Mutating an antibody against KorC

Target, the bacterial repressor protein KorC (residues unprefixed): MIDVRPDCLLPADQGWQQPTPDEVRAVLKAADMTGGSASKFLGLSNTRVIRRWTGGDDQIPYSAWALLCAAAGLGNIWEHQNDDFSG

Starting Fv (heavy chain H: and light chain L:, each numbered sequentially): VH: EVKLVESGGGLVKLGGSLKLSCAASGFTFSKYAMSWVRQTPEKRLELVAAIYPGNGAIYYPDTVKGLFTISRDNAKNTLYLQMSRLKSEDTALYYCTRPFSTVPALGGLAYWGQGTSVTVSS VL: DIVLTQSTSSLSASLGDRVTITCRASQDISKYLSWYQQRPDGTVKLLIYYASKLYSGVPSRFSGSGSGTDYSLTITNLEQEDIATYFCQQSYSFYAPTFGGGTKLEIK

Modelled complex:
């Protein structure tokens, strides 16, 4: 199971809650990512940024979080609540 | 159009095994969580297995943990439920279900198949 | 697991009535609650998600409300096709969703 609050899986402007460091680690594990593979996936130059998120020194930006959630199978959290997103 | 078609139900003896299938079409199967929901003769609904995309988490309630196995084949757009050591309380109509969104936390199982009946006899 | 209680298992009403079906959760589920209609032929339709959001194609005479532990489904101007059993379901624990016991609606 991925231990992430559902409020962390909302669109950025519709009540999204900042995940905890534990929730970031849970999503990385669910996506089968190391700090190295996550930095490559996100286009980051080094893994220090990832360690700062998982260590609690920095808050993860919504865009990085959303990409990790998609990779973890939690869906495209930026999409609207309707089942016909673009019509 | 989204379509879910279950198959593989039938009559089976106590302690027996049965494998259910759900053929899915009309959507990008690999992006959605999928689940099996059963309805007992008393008309109660119970989720018995869920599987998520990717390396996706698998969930079973305690009532079937270690007895049922959910799996998916994304190449065939097919969801499976392997049931083992079947008991009389496993008698039910088994539905294949999909949420309305790729974000399963939003809830809302918008698509249900017709169901496949499993009867466990002594 | 989060237990959902629909305290009324069966209710009778007349065409044109307003009916309200309740669902109580064993803990705060923060509006992560859906409502389903199951018709006598066994077909299941999603009516409401996130406590109050009407799913695409569902008539506006259906509405949902609630927060915390207490939720309800309201049907106004009751029609013959509304004969069904109504189930609530929580997705707050989205890896372990659970259903209420159902409320069977009959037309007098």
């Amino acid at each position: 199971m991925i231990d992430v609050r559902p409020d962390c899986l909302l669109p950025a402007d519709q009540g999204w809650q900042q995940p905890t460091p534990d929730e970031v680690r849970a999503v990385l594990k669910a996506a089968d990512m190391t700090g190295g593979s996550a930095s490559k996936f996100l286009g980051l130059s080094n893994t220090r940024v990832i360690r700062r998120w998982t260590g609690g020194d920095d808050q993860i930006p919504y865009s990085a979080w959303a990409l990790l959630c998609a990779a973890a199978g939690l869906g495209n959290i930026w999409e609207h609540q309707n089942d016909d997103f673009s019509g | 159009e989204v379509k879910l078609v279950e198959s593989g139900g039938g009559l089976v003896k106590l302690g027996g095994s049965l494998k259910l299938s759900c053929a899915a079409s009309g959507f990008t199967f690999s992006k959605y969580a999928m689940s099996w929901v059963r309805q007992t003769p008393e008309k109660r609904l119970e989720l018995v297995a869920a599987i998520y995309p990717g390396n996706g988490a698998i969930y079973y309630p305690d009532t079937v943990k270690g007895l049922f196995t959910i799996s998916r084949d994304n190449a065939k757009n097919t969801l499976y439920l392997q049931m083992s050591r079947l008991k009389s309380e496993d008698t039910a109509l088994y539905y294949c279900t999909r949420p309305f969104s790729t974000v399963p936390a939003l809830g809302g199982l918008a698509y249900w198949g017709q169901g496949t009946s499993v009867t466990v006899s002594s | 697991d989060i237990v959902l209680t629909q305290s009324t298992s069966s209710l009778s009403a007349s065409l044109g009535d307003r009916v309200t079906i309740t669902c109580r959760a064993s803990q705060d589920i923060s509006k992560y609650l859906s409502w389903y209609q199951q018709r006598p032929d066994g077909t299941v339709k999603l009516l409401i998600y996130y406590a109050s959001k009407l799913y695409s194609g569902v008539p506006s005479r259906f509405s949902g409300s609630g927060s915390g532990t207490d939720y309800s489904l309201t049907i106004t101007n009751l029609e013959q096709e509304d004969i069904a059993t109504y189930f609530c379901q929580q997705s707050y624990s989205f890896y372990a969703p659970t259903f209420g016991g159902g409320t069977k609606l009959e037309i007098k």

All structures and outcomes here are computed predictions, not experimental measurements.

1. Problem: Does H:A57K, in CDR-H2, weaken or strengthen the starting design's grip? Solution: It weakens the predicted grip. H:Ala57 grazes Met1 and Ile2, whereas lysine hydrogen-bonds to the Ala30 backbone and the pose shifts. The shift may cost more than the bond returns. The start remains the template, the best design so far.

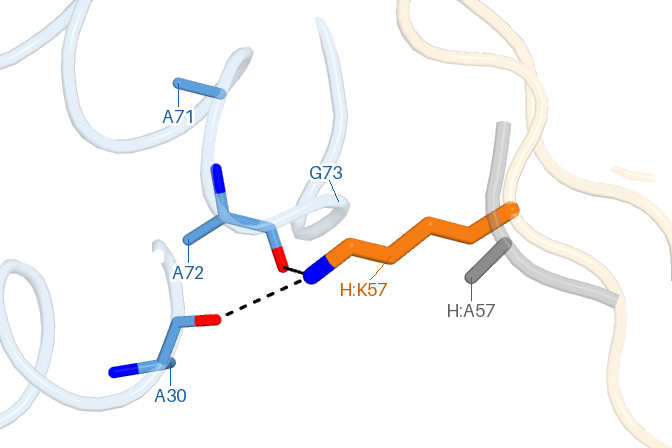
H:A57K near Ala30 and Gly73, with the old binder overlaid on the new pose (old side chain gray, new orange, target blue). Dashes in these pictures mark polar contacts in a single prediction; only those that persist from model to model count as bonds in the text.

2. Problem: Do H:F100K, L:Y32W and L:Y92W do anything to binding? Solution: Yes, they strengthen predicted binding and give a new template. In CDR-H3, H:Lys100 trades phenylalanine's contact with Gln81 for a salt bridge to Asp83. In CDR-L1, L:Trp32 retains Pro6 and the Asp7 hydrogen bond while reaching Leu10 and Phe85. In CDR-L3, L:Trp92 adds Arg5 to its Pro6 contact. The pose shifts, and H:Thr102 hydrogen-bonds to Gln81. Broader rings and complementary charge may both help.

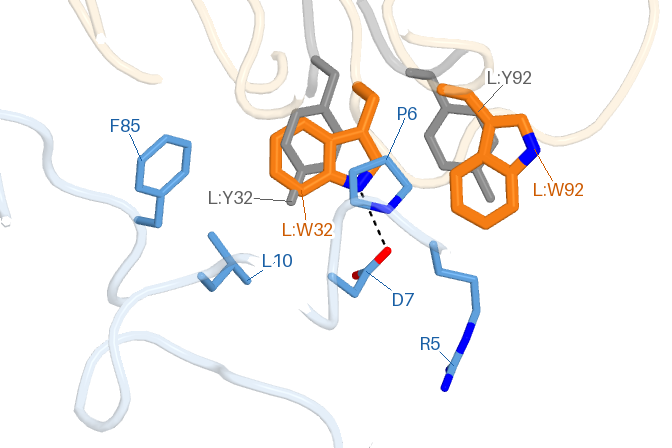
L:Y32W and L:Y92W with Arg5, Pro6, Asp7, Leu10 and Phe85.

3. Problem: Can H:K100R, L:W32Y and L:W92Y be regarded as beneficial? Solution: No, they are predicted to be detrimental. The tyrosines give up Arg5, Leu10 and Phe85. Arginine, though still positive, loses the Asp83 salt bridge and only skims Asp84 and Phe85. Any of these losses could contribute.

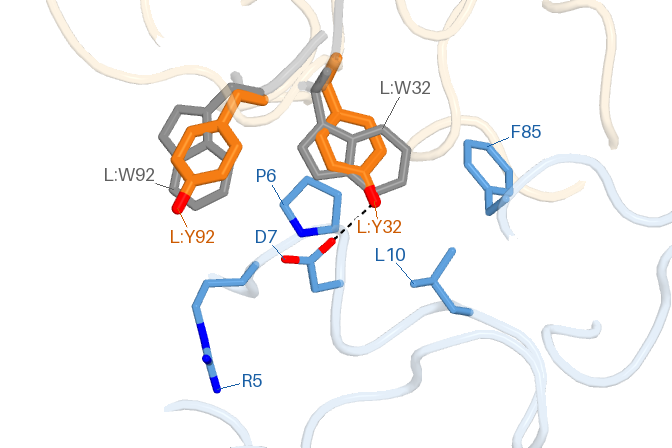
L:W32Y and L:W92Y with Arg5, Pro6, Leu10 and Phe85.

4. Problem: Up, down, or flat: binding after H:L106M, L:F94L and L:Y95I? Solution: Down, by prediction. H:Met106 keeps Leu10 but releases Leu9 and Phe85. In CDR-L3, L:Phe94 rests against Val4, Pro6, Leu9 and Leu74, a patch leucine hardly reaches. L:Ile95 keeps Met1 but loses Ile2 and its backbone hydrogen bond. Hydrophobicity without the matching shape seems insufficient.

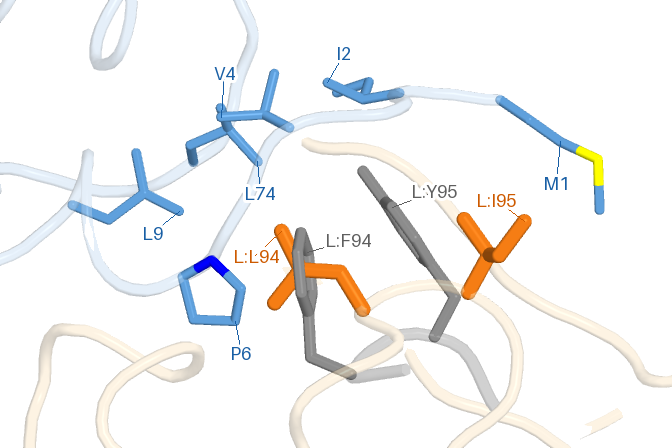
L:F94L and L:Y95I with Met1, Ile2, Val4, Pro6, Leu9 and Leu74.

5. Problem: What consequence do H:K100D, H:A105V and L:Y50E have? Solution: Predicted binding becomes far weaker. The original residues contact Asp83, Leu9 and Phe85, respectively. The variant cannot be placed reliably, so repulsion between the new carboxylates and the target's acidic tail is only a plausible explanation.

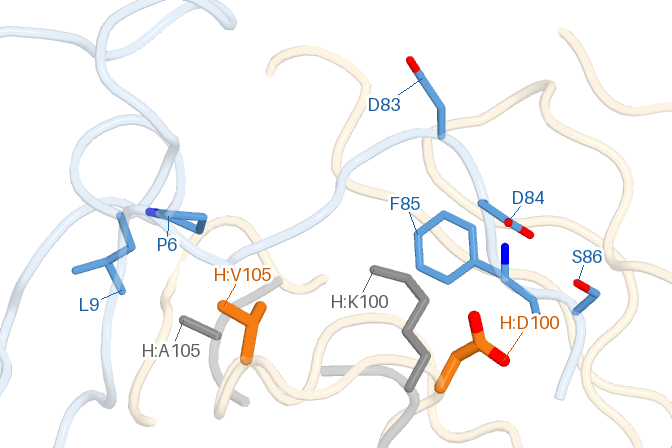
H:K100D and H:A105V with Pro6, Leu9, Asp83 and Asp84.

6. Problem: Does L:Y50L, in CDR-L2, undermine what the template does well? Solution: Yes, modelled binding falls steeply. Leucine still touches Phe85, but L:Tyr49 loses that residue, and hydrogen bonds from H:Thr102 to Gln81 and L:Lys53 to Ser86 disappear. Tyrosine's ring may hold the target's tail in position for its other partners.

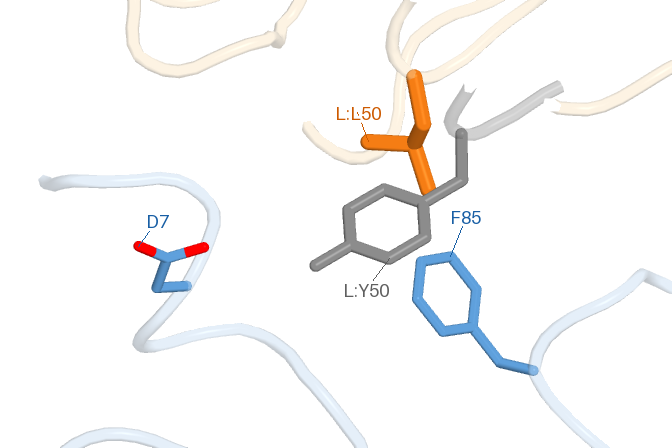
L:Y50L with Asp7 and Phe85.

7. Problem: Does L:W32Y alone tighten or loosen the grip? Solution: It loosens the computed grip. Tyrosine preserves Pro6 and the Asp7 hydrogen bond but misses Leu10 and Phe85, and bonds elsewhere to Gln81, Asp84 and Ser86 vanish. This isolates one mutation from step 2 and suggests that tryptophan's larger surface matters.

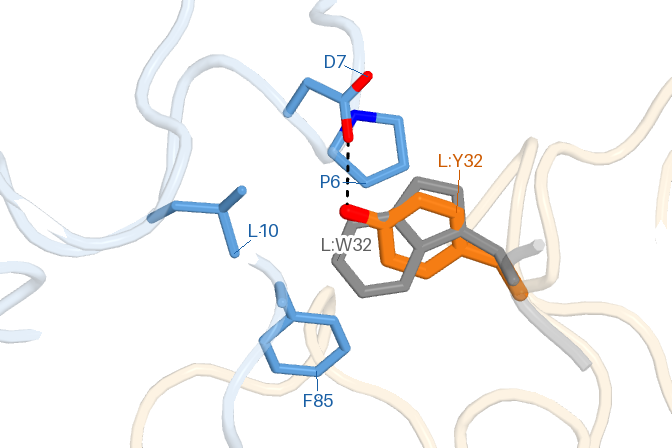
L:W32Y with Pro6, Asp7, Leu10 and Phe85.

8. Problem: Does L:K53N, in CDR-L2, affect binding at all? Solution: Yes, it weakens predicted binding. L:Lys53 lies along Asp84 and Phe85 and hydrogen-bonds to the Ser86 backbone. Asparagine merely brushes Phe85, probably because it is too short, and it also removes a positive charge beside acidic residues.

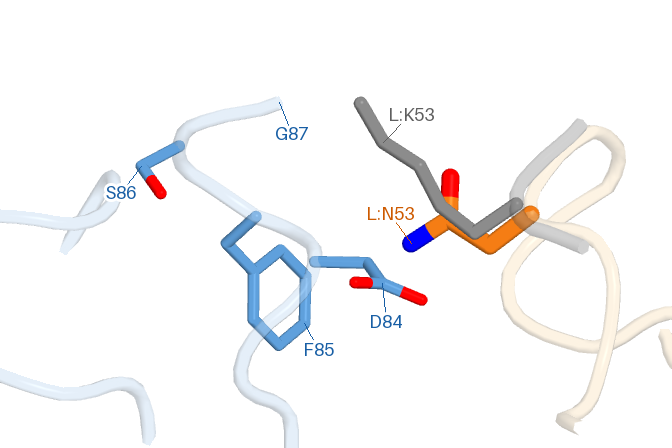
L:K53N with Asp84, Phe85 and Ser86.

9. Problem: Are H:S101D, H:V103R and L:Y95G beneficial for engaging the target? Solution: No, they are computed to be detrimental. H:Arg103 exchanges valine's packing against Gly75 and Ile77 for Gln81 contact, a Glu79 backbone bond and an Asp83 salt bridge. However, H:Asp101 puts negative charge near Asp83 where serine is neutral, and L:Gly95 largely abandons Met1 and Ile2. These costs may outweigh the new contacts.

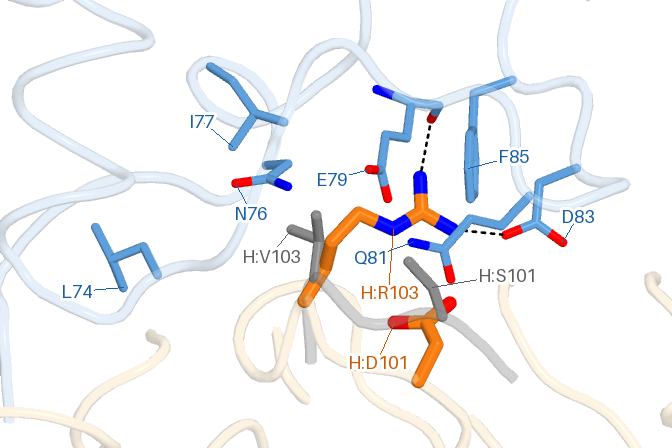
H:V103R and H:S101D with Ile77, Glu79, Gln81 and Asp83.

10. Problem: Up, down, or flat: binding after H:L106R, in CDR-H3? Solution: Up, in the prediction, and this becomes the template. Leucine offers only nonpolar contact with Leu9, Leu10 and Phe85. Arginine lies against Pro11, Ile77 and Phe85, hydrogen-bonds to the backbones of Leu9, Ile77 and Glu79, and forms a salt bridge with Asp83. Its guanidinium apparently satisfies backbone oxygens that neither leucine nor methionine can.

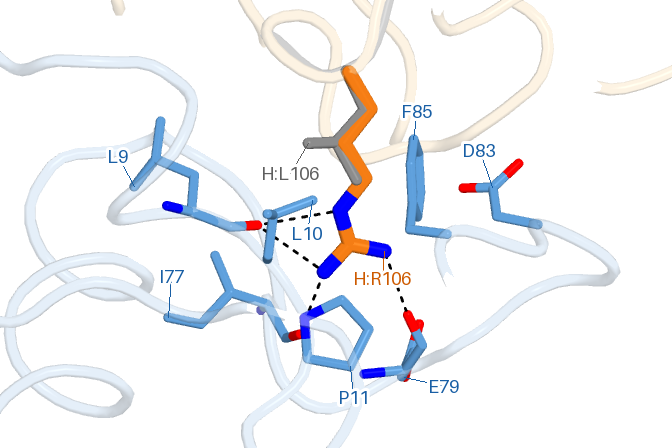
H:L106R with Leu9, Pro11, Ile77, Glu79, Asp83 and Phe85.

11. Problem: What does H:Y52V, in CDR-H2, mean for binding? Solution: Predicted binding is essentially unchanged, so the template keeps tyrosine. H:Tyr52 only grazes Gly73, and valine makes no lasting contact, so there seems little to lose.

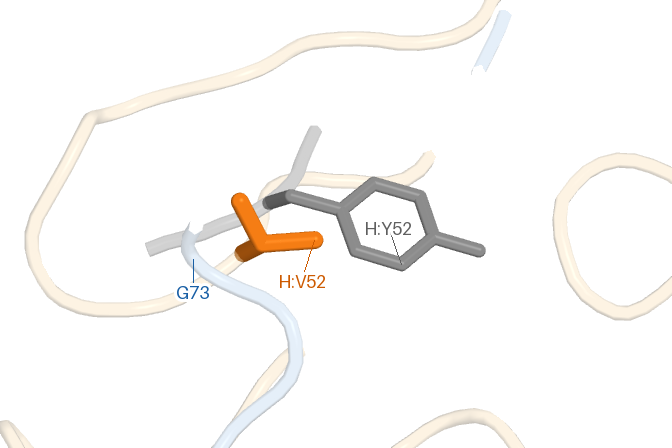
H:Y52V with Gly73.

12. Problem: Do H:V103I, H:A105S and L:S30K undermine the template? Solution: No, they build on its predicted binding and are carried forward. H:Ile103 adds Asn76 and Gln81 to valine's Gly75 and Ile77, and H:Ser105 adds Pro6 to alanine's Leu9. L:Lys30, like serine, scarcely reaches Asp7. Nearby, H:Ser101 gains a hydrogen bond to Gln81 as the H:Thr102 backbone loses one. A snugger CDR-H3 may explain the gain, though no mutation is isolated.

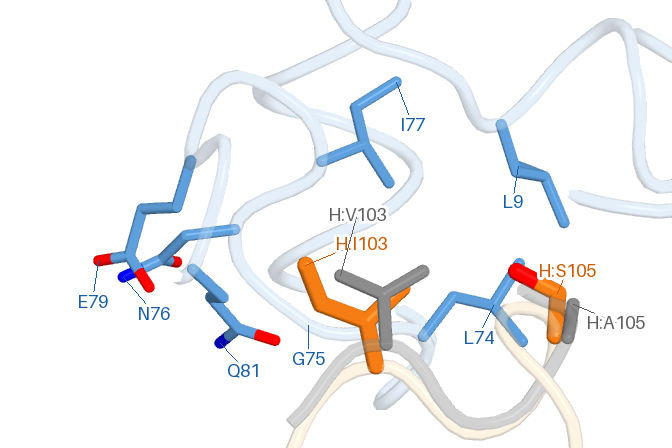
H:V103I and H:A105S with Leu9, Gly75, Asn76, Ile77 and Gln81.

13. Problem: Does H:I103W strengthen or weaken the grip? Solution: It greatly weakens the predicted grip. Isoleucine fits against Gly75, Asn76, Ile77 and Gln81, while tryptophan yields no trustworthy pose. The ring may be too bulky, but there are no contacts to confirm this.

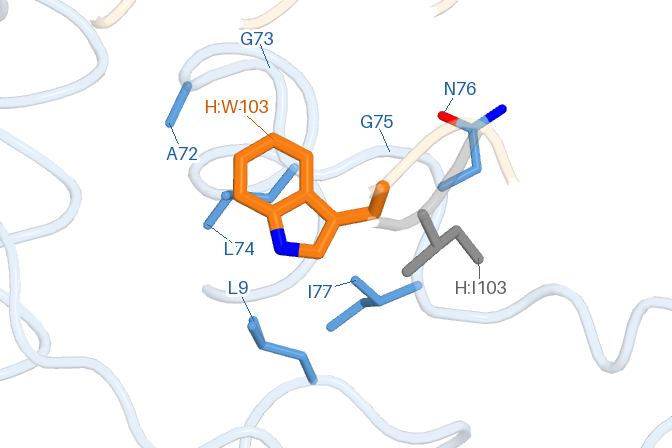
H:I103W overlaid on the earlier design's pose, with Gly75, Asn76 and Ile77.

14. Problem: Does H:S101V do anything to binding? Solution: Yes, modelled binding weakens sharply. Valine touches Gln81 but cannot reproduce serine's hydrogen bond, and H:Pro53 loses Gly73. A small, neutral hydroxyl seems preferred, although these changes only partly explain so large a drop.

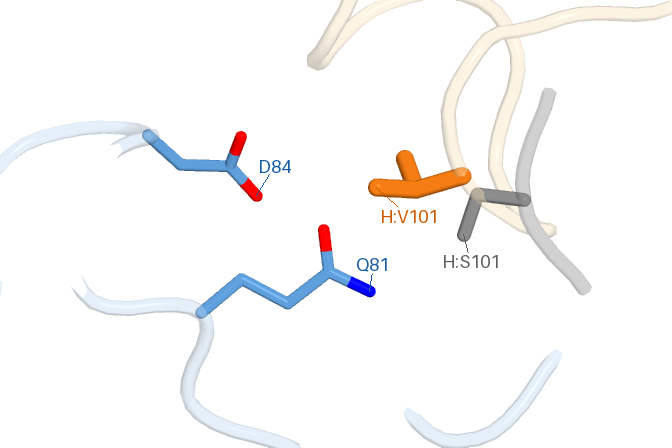
H:S101V with Gln81 and Asp84.

15. Problem: Can the framework mutation L:Y49P be considered beneficial? Solution: No, it is predicted to be severely detrimental. L:Tyr49 rests against Asp83 and hydrogen-bonds to it, whereas proline has no stable contact. The H:Lys100 salt bridge, the H:Ile103 contact with Gln81 and the L:Lys53 bond to Asp84 also go. Proline may distort the strand leading into CDR-L2.

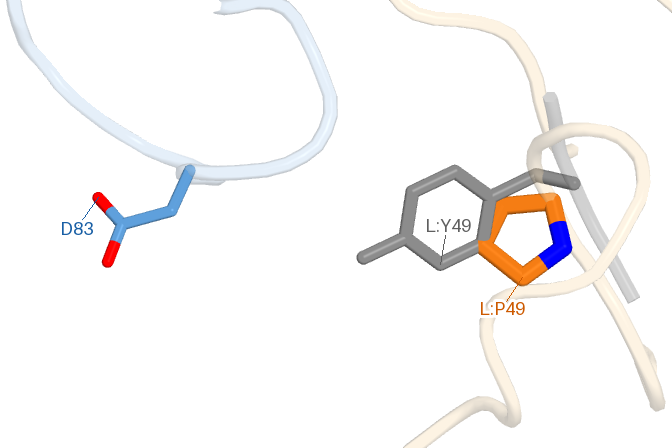
L:Y49P with Asp83.

The best design comes from step 12 and is predicted to bind far better than the start. It carries H:F100K, H:V103I, H:A105S, H:L106R, L:S30K, L:Y32W and L:Y92W.

Final sequence: VH: EVKLVESGGGLVKLGGSLKLSCAASGFTFSKYAMSWVRQTPEKRLELVAAIYPGNGAIYYPDTVKGLFTISRDNAKNTLYLQMSRLKSEDTALYYCTRPKSTIPSRGGLAYWGQGTSVTVSS VL: DIVLTQSTSSLSASLGDRVTITCRASQDIKKWLSWYQQRPDGTVKLLIYYASKLYSGVPSRFSGSGSGTDYSLTITNLEQEDIATYFCQQSWSFYAPTFGGGTKLEIK

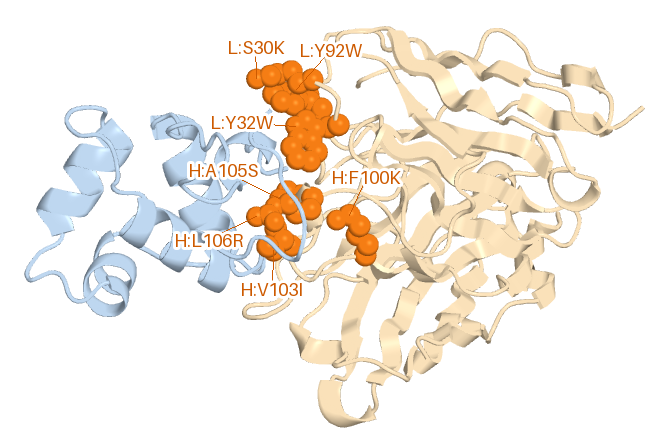
The final complex, with target pale blue, binder pale orange and mutated side chains as orange spheres.

Against KorC, the predictions favor light-chain aromatics over the N-terminal residues and Phe85. L:Trp32 and L:Tyr50 have direct support, while L:Trp92, L:Phe94 and L:Tyr95 are supported only by grouped mutations. Along the acidic tail, they favor L:Tyr49, the long, positive L:Lys53 and, less certainly, H:Lys100. In CDR-H3, they favor H:Arg106 to bond with the target's backbone, the small, polar H:Ser101 facing Gln81, and a medium aliphatic residue such as H:Ile103.

They disfavor shrinking the light-chain aromatics, shortening L:Lys53, replacing H:Ile103 with tryptophan or H:Ser101 with valine, putting proline in place of L:Tyr49 and, probably, adding negative charge near Asp83.